Client: This site on an Acidobacteriota type IV restriction endonuclease Mrr domain-containing protein mixes bulky aromatic rings with polar side chains and backbone groups. How can a minibinder cover the rings while satisfying the hydrogen bonds?

Target: MLTAAVIGTYGEVHATAWLRANGWRCYRNTQLPGATDIEAAAGTRSLLVQVKTAIWPNFPASLSGEEKRSIVARANRNQKEAWLAQLQINREGALVGSITWTKLN

Starting binder: DEFYELALAKLEEEKEQAEKDGLSDEEINDKLNDLFQELVDEVQKEVDDEEEKIKLKQEAWIALQKVNNEVSLRN

This is the structural model for those sequences.
């Protein structure tokens, strides 16, 4: 049985692996509750990434208005891009399909 | 499948119209998620078979993924 925390961790691992495979240096944010799951950088670009994960056949949530405003404000304040990653995993934690990336700012 | 193509067409049309209207990325994302929810709700209401519900809702989700664009993040 997968807990919500384990589901979220699988999602962050998959999103991090994708970013690294695509040339980003990534740092998972395990210290800040609720705001940003991953910070990433490549060249002059810096990203704040929020990850939402669900177990198939459920769908990952979108961001609430408050969540979106919070990450966007922090991203804008720090001259970063804000992104949402949404994905599904199976019960073994493997990625189902692909990751949906949405730019927020 | 016919439902996937229908969902994709609706989402692509919604995105194209929103872009023509000059909406921000945030507003476009909101509209696409709203339309996705409408599609899921219609499947939930109109389809009796639970396995078919799962299949069609997943097709709408895959269509939504197709409409979103990850190209900017590939380095």
């Amino acid at each position: 049985m997968l807990t919500a925390a384990v589901i979220g961790t699988y999602g962050e691992v998959h999103a991090t692996a994708w970013l690294r495979a695509n040339g980003w240096r990534c740092y998972r944010n395990t210290q800040l509750p609720g705001a940003t799951d991953i910070e990433a950088a490549a060249g002059t670009r810096s990203l704040l990434v929020q990850v939402k994960t669900a177990i198939w056949p459920n769908f990952p949530a979108s961001l609430s208005g408050e969540e979106k405003r919070s990450i966007v404000a922090r991203a804008n304040r720090n001259q970063k891009e804000a992104w949402l990653a949404q994905l599904q995993i199976n019960r073994e934690g493997a990625l189902v399909g692909s990751i949906t990336w949405t730019k927020l700012n | 499948d016919e439902f996937y193509e229908l969902a994709l067409a609706k989402l692509e049309e919604e995105k194209e119209q929103a872009e023509k209207d000059g909406l921000s990325d945030e507003e476009i994302n909101d509209k696409l998620n709203d339309l996705f929810q409408e599609l899921v709700d219609e499947v939930q209401k109109e389809v009796d078979d639970e396995e078919e519900k799962i299949k069609l809702k997943q097709e709408a989700w895959i269509a939504l993924q197709k409409v979103n664009n990850e190209v900017s993040l590939r380095n």

Consultant: We can compare each mutant with the best design so far. All structures and binding effects here are computed, and only experiments could confirm them.

Client: What does Asp30→Gly do in the binder's second helix?

Consultant: Predicted affinity is essentially unchanged, so Asp30 stays. Its salt bridge to target Lys68 disappears, but binder Glu26 forms one instead, which may compensate.

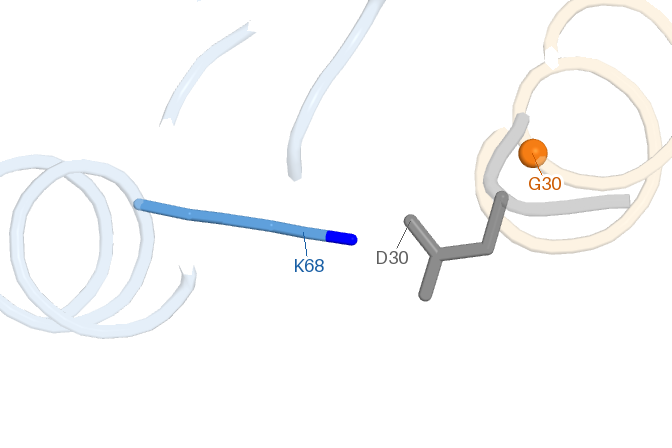
Asp30→Gly near target Lys68, with the old side chain gray, the new residue orange and target residues blue. These views use one predicted model apiece and draw its polar contacts as dashes; a bond that most other predictions lack is treated as absent in the text.

Client: And Glu26→Val, one turn earlier?

Consultant: Predicted affinity increases, and Val26 is kept. Glutamate rests against target Lys68, whereas valine meets target Leu104, plausibly a good match between two nonpolar side chains.

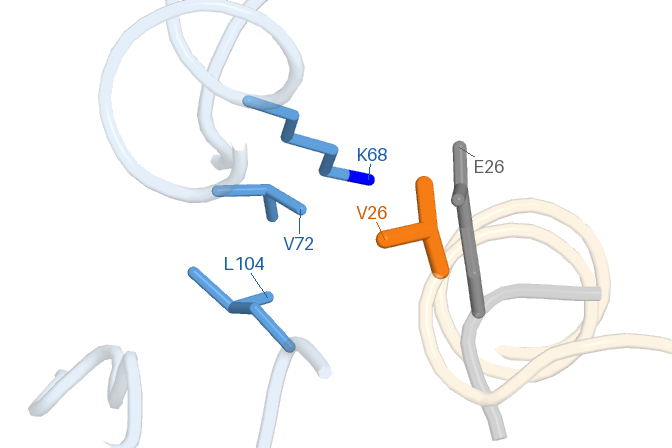
Glu26→Val beside target Lys68, Val72 and Leu104.

Client: What about Asn29→Asp + Phe36→Met in the same helix?

Consultant: The pair is expected to hurt greatly and is dropped. Asn29 touches target Thr102 and Phe36 touches target Phe59, but the mutant has no reliable placement. The added charge or the lost ring could be responsible.

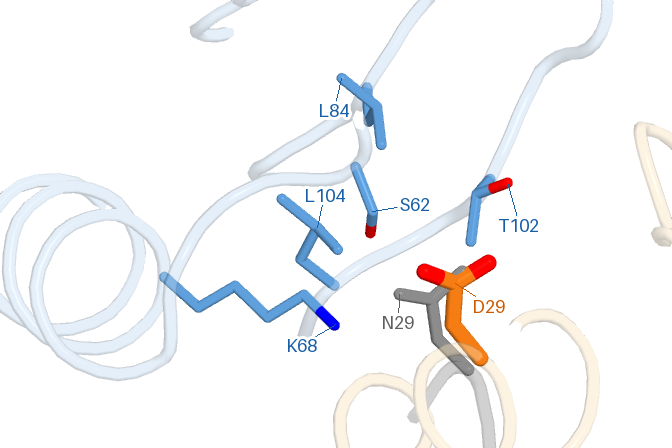
Asn29→Asp overlaid on the earlier pose, near target Lys68, Thr102 and Leu104.

Client: How does Trp61→Phe + Ser72→Leu fare?

Consultant: Predicted affinity decreases sharply, so neither stays. Trp61, in the third helix, lies against target Phe59, Pro60 and Gln86, while the backbone of Ser72, in the tail loop, hydrogen-bonds to target Arg45. The mutant's position is too uncertain to show what replaces these contacts.

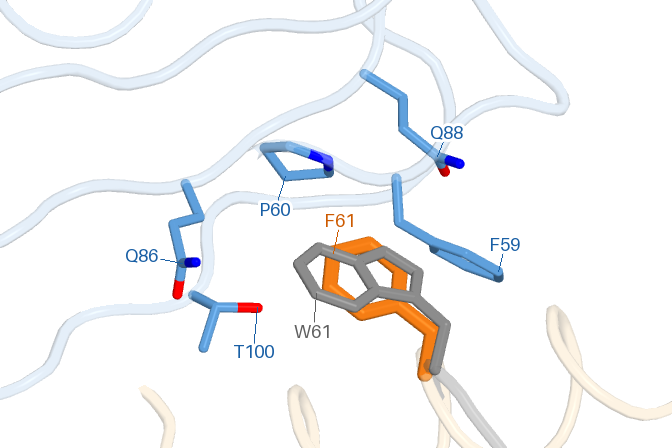
Trp61→Phe among target Phe59, Pro60 and Gln86.

Client: What does Asp30→Gly do with Val26 present?

Consultant: Here it is expected to hurt, and Asp30 remains. The bridge to target Lys68 goes again. Binder Val26 gains contact with target Asn105 but, unlike glutamate, cannot supply a substitute salt bridge, which may explain the difference.

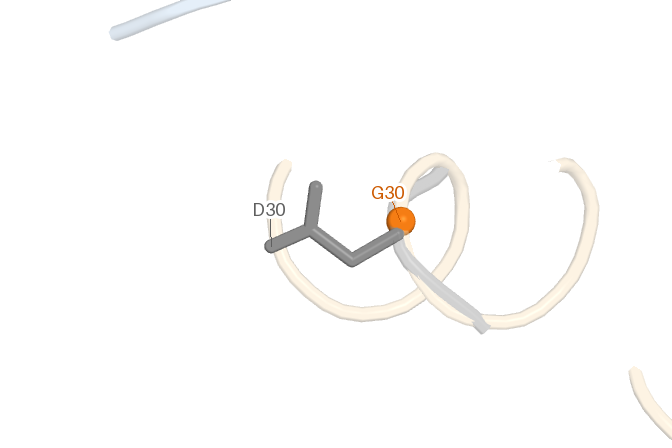
Asp30→Gly with the old binder overlaid on the new pose and no target residue close enough to draw.

Client: What about Asn29→Phe?

Consultant: This is expected to help and is carried forward. Asparagine reaches only target Thr102, while the ring also reaches Lys68, Leu84 and Leu104. Wider nonpolar coverage probably outweighs binder Asn75 losing contact with target Trp24.

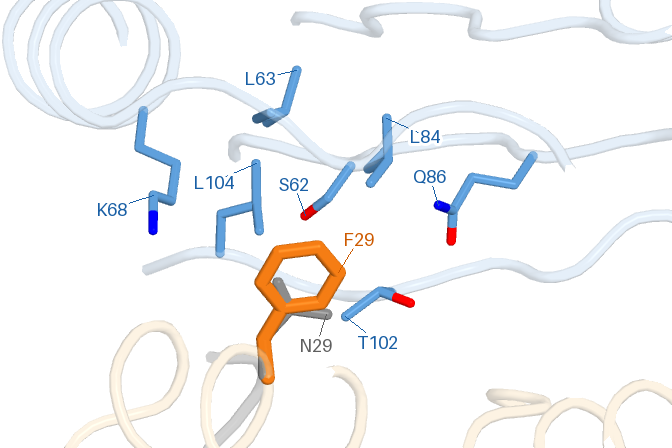
Asn29→Phe among target Lys68, Leu84, Thr102 and Leu104.

Client: And Trp61→Phe + Glu70→Asp, both in the third helix?

Consultant: A large decrease in predicted affinity rules them out. The smaller ring keeps target Phe59 and Pro60 but trades Gln86 for Gln88. Glu70 grazes target Trp101, whereas Asp70 meets Trp83. Binder Phe29 also loses target Lys68 and Leu104, so the cost may be spread across the interface.

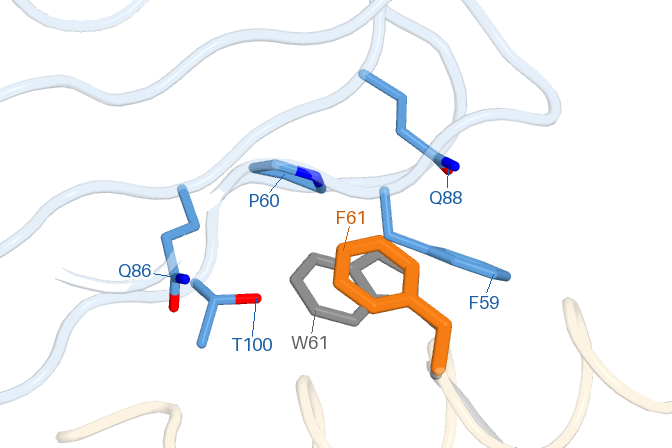
Trp61→Phe beside target Phe59, Pro60 and Gln88.

Client: What happens with Leu73→Phe in the tail?

Consultant: Predicted affinity decreases steeply, so the mutant is set aside. Leucine sits among target Trp18, Trp24, Leu47, Trp83 and Trp101. Phenylalanine exchanges Trp24 for Leu19, and its backbone hydrogen bond moves from Trp24 to Arg45. Binder Ser72 loses its own bond to Arg45, and binder Arg74 leaves Trp18, suggesting that the ring unsettles its neighbours in this tail.

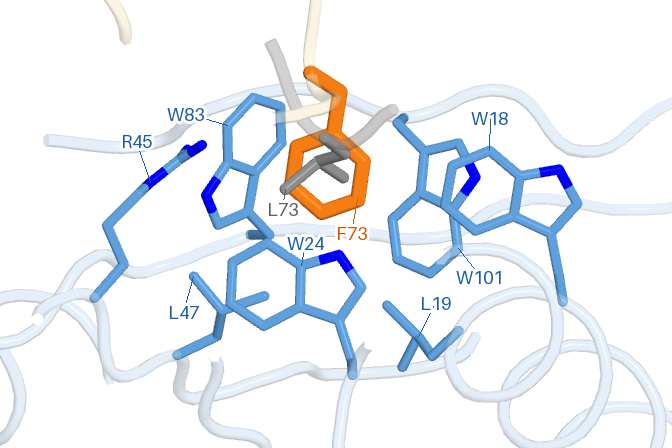
Leu73→Phe among target Trp18, Leu19, Trp24, Arg45 and Trp83.

Client: What about the charge reversals Glu70→Arg + Arg74→Glu?

Consultant: They are expected to hurt considerably and are dropped. Arg70 lies against target Trp83 and Trp101, and tail position 74 still touches target Trp18. However, binder Gln65 loses its bond to the target's Ser98 backbone, and binder Asn68 leaves target Thr100. Those losses may outweigh the local gain.

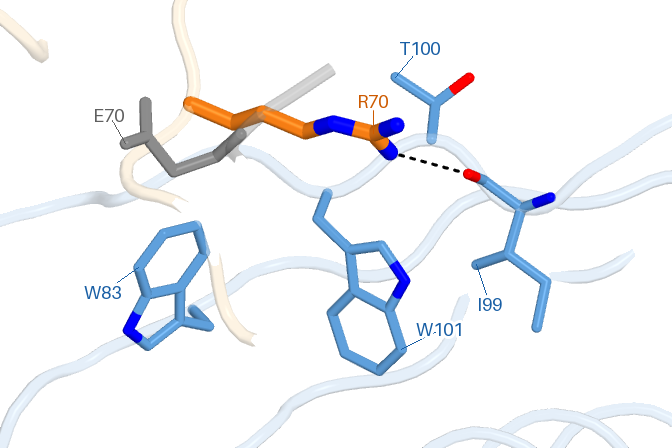
Glu70→Arg near target Trp83 and Trp101.

Client: And Phe29→Ile + Gln37→Lys in the second helix?

Consultant: Predicted affinity increases, and both are kept. Of the ring's partners, Ile29 retains only target Thr102, and position 37 has no lasting contact before or after. The binder shifts: its Asp25 and Val26 leave target Leu104, its Gln58 settles against target Trp56, and its Asn68 and Asn69 hydrogen-bond to the target backbone at Trp101 and Ile99. This new seating may explain the gain, though neither mutation can be credited alone.

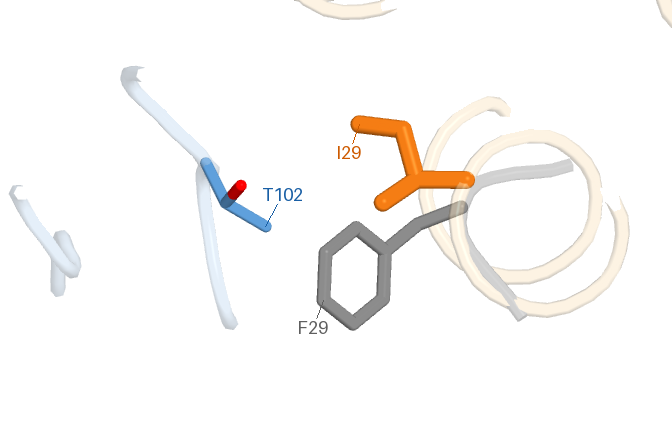
Phe29→Ile near target Thr102, with the old binder overlaid on the new pose.

Client: How about Val26→Ile + Leu56→Lys?

Consultant: Predicted affinity decreases greatly, and neither is adopted. Val26 only brushes target Lys68, Lys103 and Leu104, and Leu56, in the third helix, has no regular target partner. The mutant cannot be placed reliably, and these sparse contacts do not explain why.

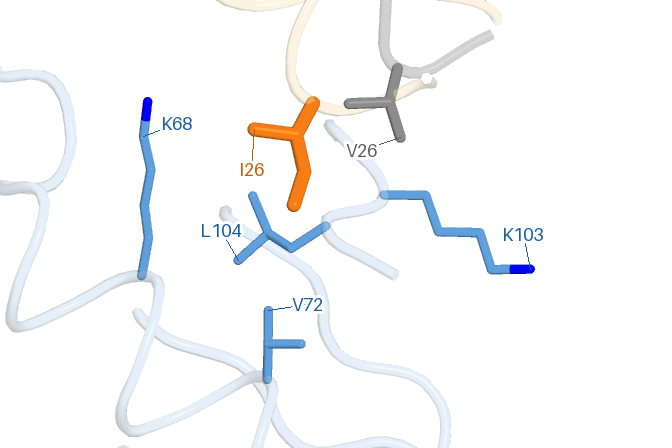
Val26→Ile near target Lys68, Lys103 and Leu104.

Client: And Val26→Trp + Phe36→Ile?

Consultant: Together they are expected to hurt badly, so both are discarded. No dependable binding arrangement emerges. Tryptophan may crowd the interface edge, or isoleucine may be a poor replacement for the ring against target Phe59.

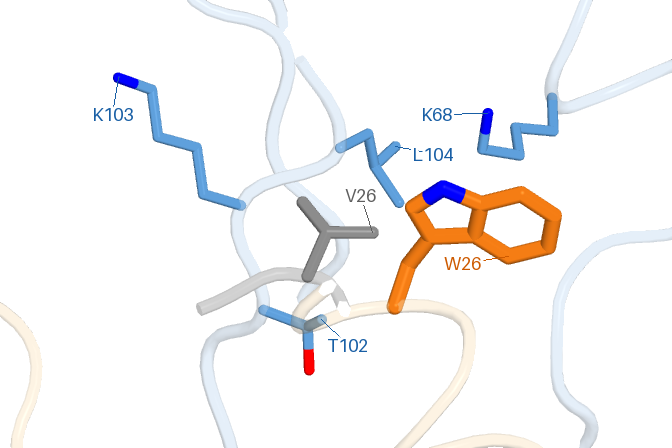
Val26→Trp beside target Lys68, Thr102, Lys103 and Leu104.

Client: What does Gln65→Pro + Ser72→Met do?

Consultant: It brings a large decrease in predicted affinity and is rejected. Gln65 hydrogen-bonds to target Ser98 and Thr100, while Ser72 now touches target Trp83 and bonds to the Trp101 backbone. The mutant's placement is uncertain. Proline could distort the third helix, and methionine may be too bulky.

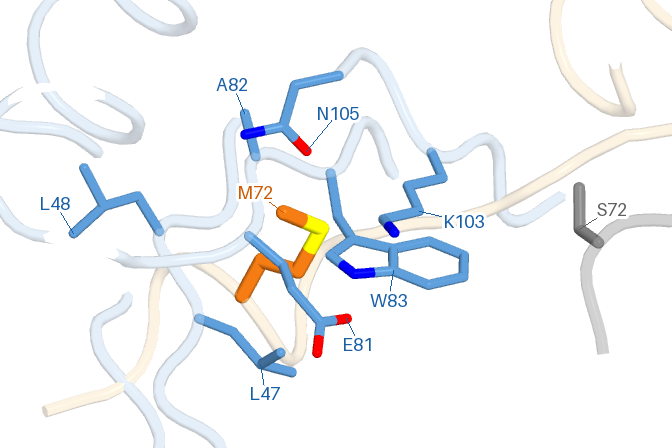
Ser72→Met overlaid on the earlier pose, near target Leu47 and Trp83.

Client: What about Ser72→Ala + Leu73→Phe?

Consultant: Predicted affinity increases greatly, and both are kept. Alanine gives up serine's hydrogen bond and nestles against target Trp83 and Trp101. Leu73 at this stage touches target Trp18, Trp83 and Trp101; phenylalanine adds Trp24, Leu47 and a backbone bond to Arg45. Elsewhere, binder Asn33 gains a bond to target Thr102, while binder Gln65 and Asn68 lose some hydrogen bonds.

Leu73→Phe alone is expected to hurt in the earlier design, so context matters. A smaller neighbour, the shifted seating, or both may let the ring fit.

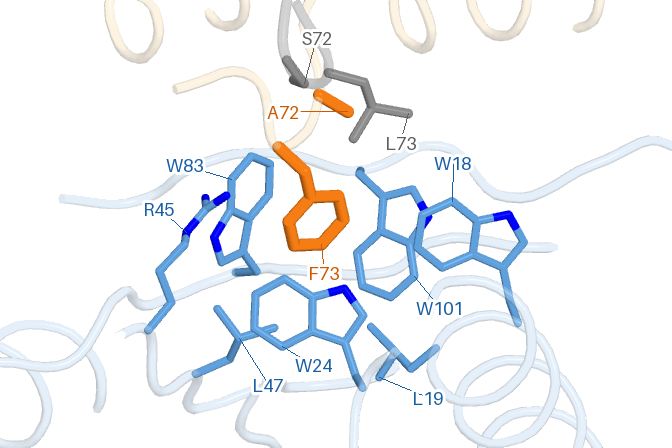
Ser72→Ala + Leu73→Phe among target Trp18, Trp24, Leu47, Trp83 and Trp101.

Client: And Trp61→Met on its own?

Consultant: That is expected to hurt, so Trp61 stays. Tryptophan spans target Phe59, Pro60, Gln86, Gln88 and Thr100 and hydrogen-bonds to Gln88. Methionine keeps only Phe59. Binder Val40 reaches that ring too, and binder Gln65 regains hydrogen bonds, but these apparently cannot replace the broad indole.

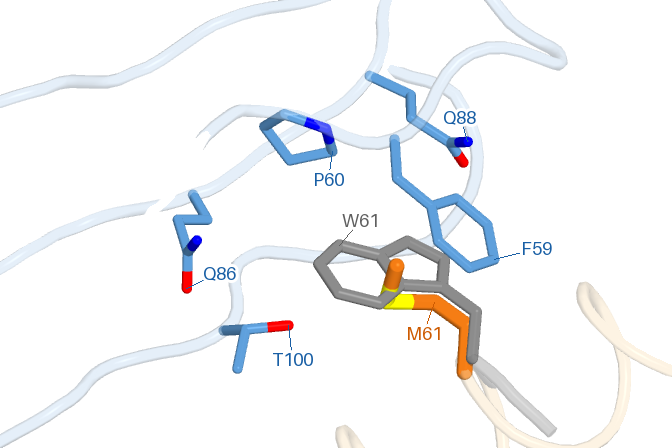
Trp61→Met among target Phe59, Pro60, Gln86, Gln88 and Thr100.

Client: How does Phe36→Asp + Phe73→Tyr fare?

Consultant: Predicted affinity decreases sharply, and both phenylalanines remain. The mutant has no trustworthy pose. Aspartate would put a charge by target Phe59, and tyrosine a hydroxyl among the target's tryptophans. Either could be costly to bury.

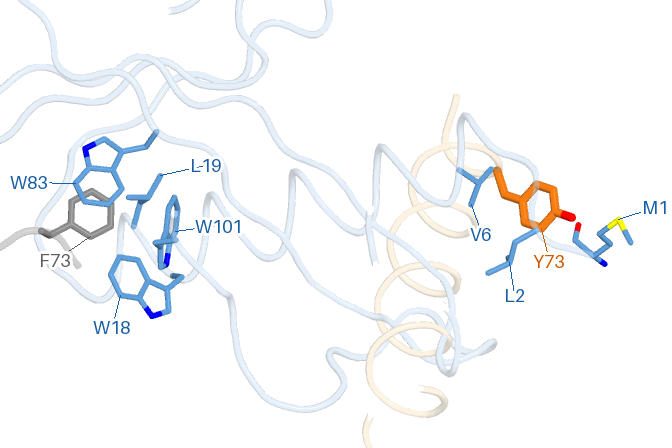
Phe73→Tyr overlaid on the earlier pose, near target Trp18, Trp83 and Trp101.

Client: What about Asn68→Tyr + Asn75→Asp?

Consultant: The pair is expected to hurt severely and is dropped. Asn68, in the third helix, touches target Thr100 and Trp101 and bonds to the latter's backbone, while terminal Asn75 just skims target Arg45. Losing that bond is a plausible cause, but the mutant's position is unresolved and the added charge could also matter.

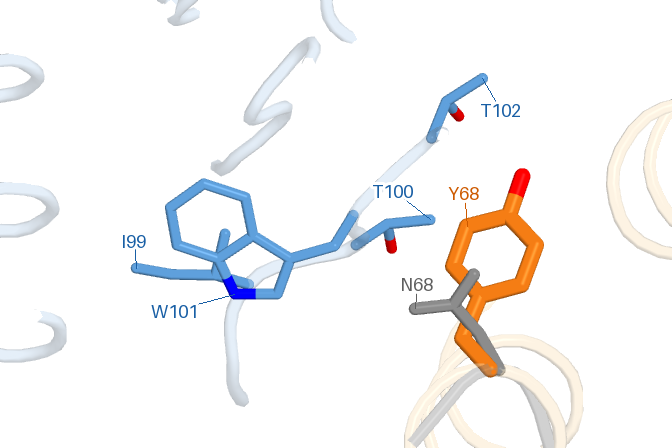
Asn68→Tyr overlaid on the earlier pose, near target Thr100 and Trp101.

Client: Which design is best overall?

Consultant: The one carrying Glu26→Val + Asn29→Ile + Gln37→Lys + Ser72→Ala + Leu73→Phe. Its predicted affinity is far above that of the starting binder, and its interface is modelled with confidence.

Final binder: DEFYELALAKLEEEKEQAEKDGLSDVEIIDKLNDLFKELVDEVQKEVDDEEEKIKLKQEAWIALQKVNNEVAFRN

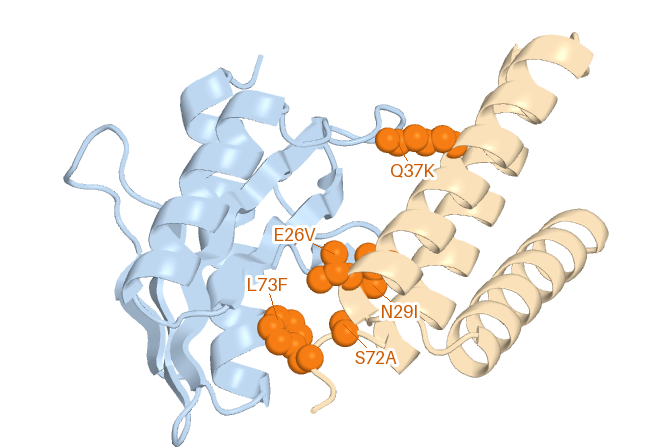
The whole final complex, with the target pale blue, the binder pale orange and side chains that differ from the start as orange spheres.

Client: So what does this target want from a binder?

Consultant: The predictions favor aromatic anchors on two patches. At one, binder Trp61 and Phe36 cover target Phe59, with the tryptophan also bonding to target Gln88. At the other, binder Phe73, next to a small Ala72, fills the target's cluster of Trp18, Trp24, Leu47, Trp83 and Trp101.

Along the third helix, the amides of binder Gln58, Gln65 and Asn68 supply hydrogen bonds, the latter two to the target backbone. At the edge, modest nonpolar side chains at binder positions 26 and 29 suit the stretch from target Thr102 to Asn105.

The predictions argue against shrinking Trp61 or assuming that Phe73 fits in every context. More tentatively, since the evidence comes from paired mutations, avoid removing the ring at binder position 36, placing proline at 65, adding bulk at 68 or 72, or adding a hydroxyl at 73.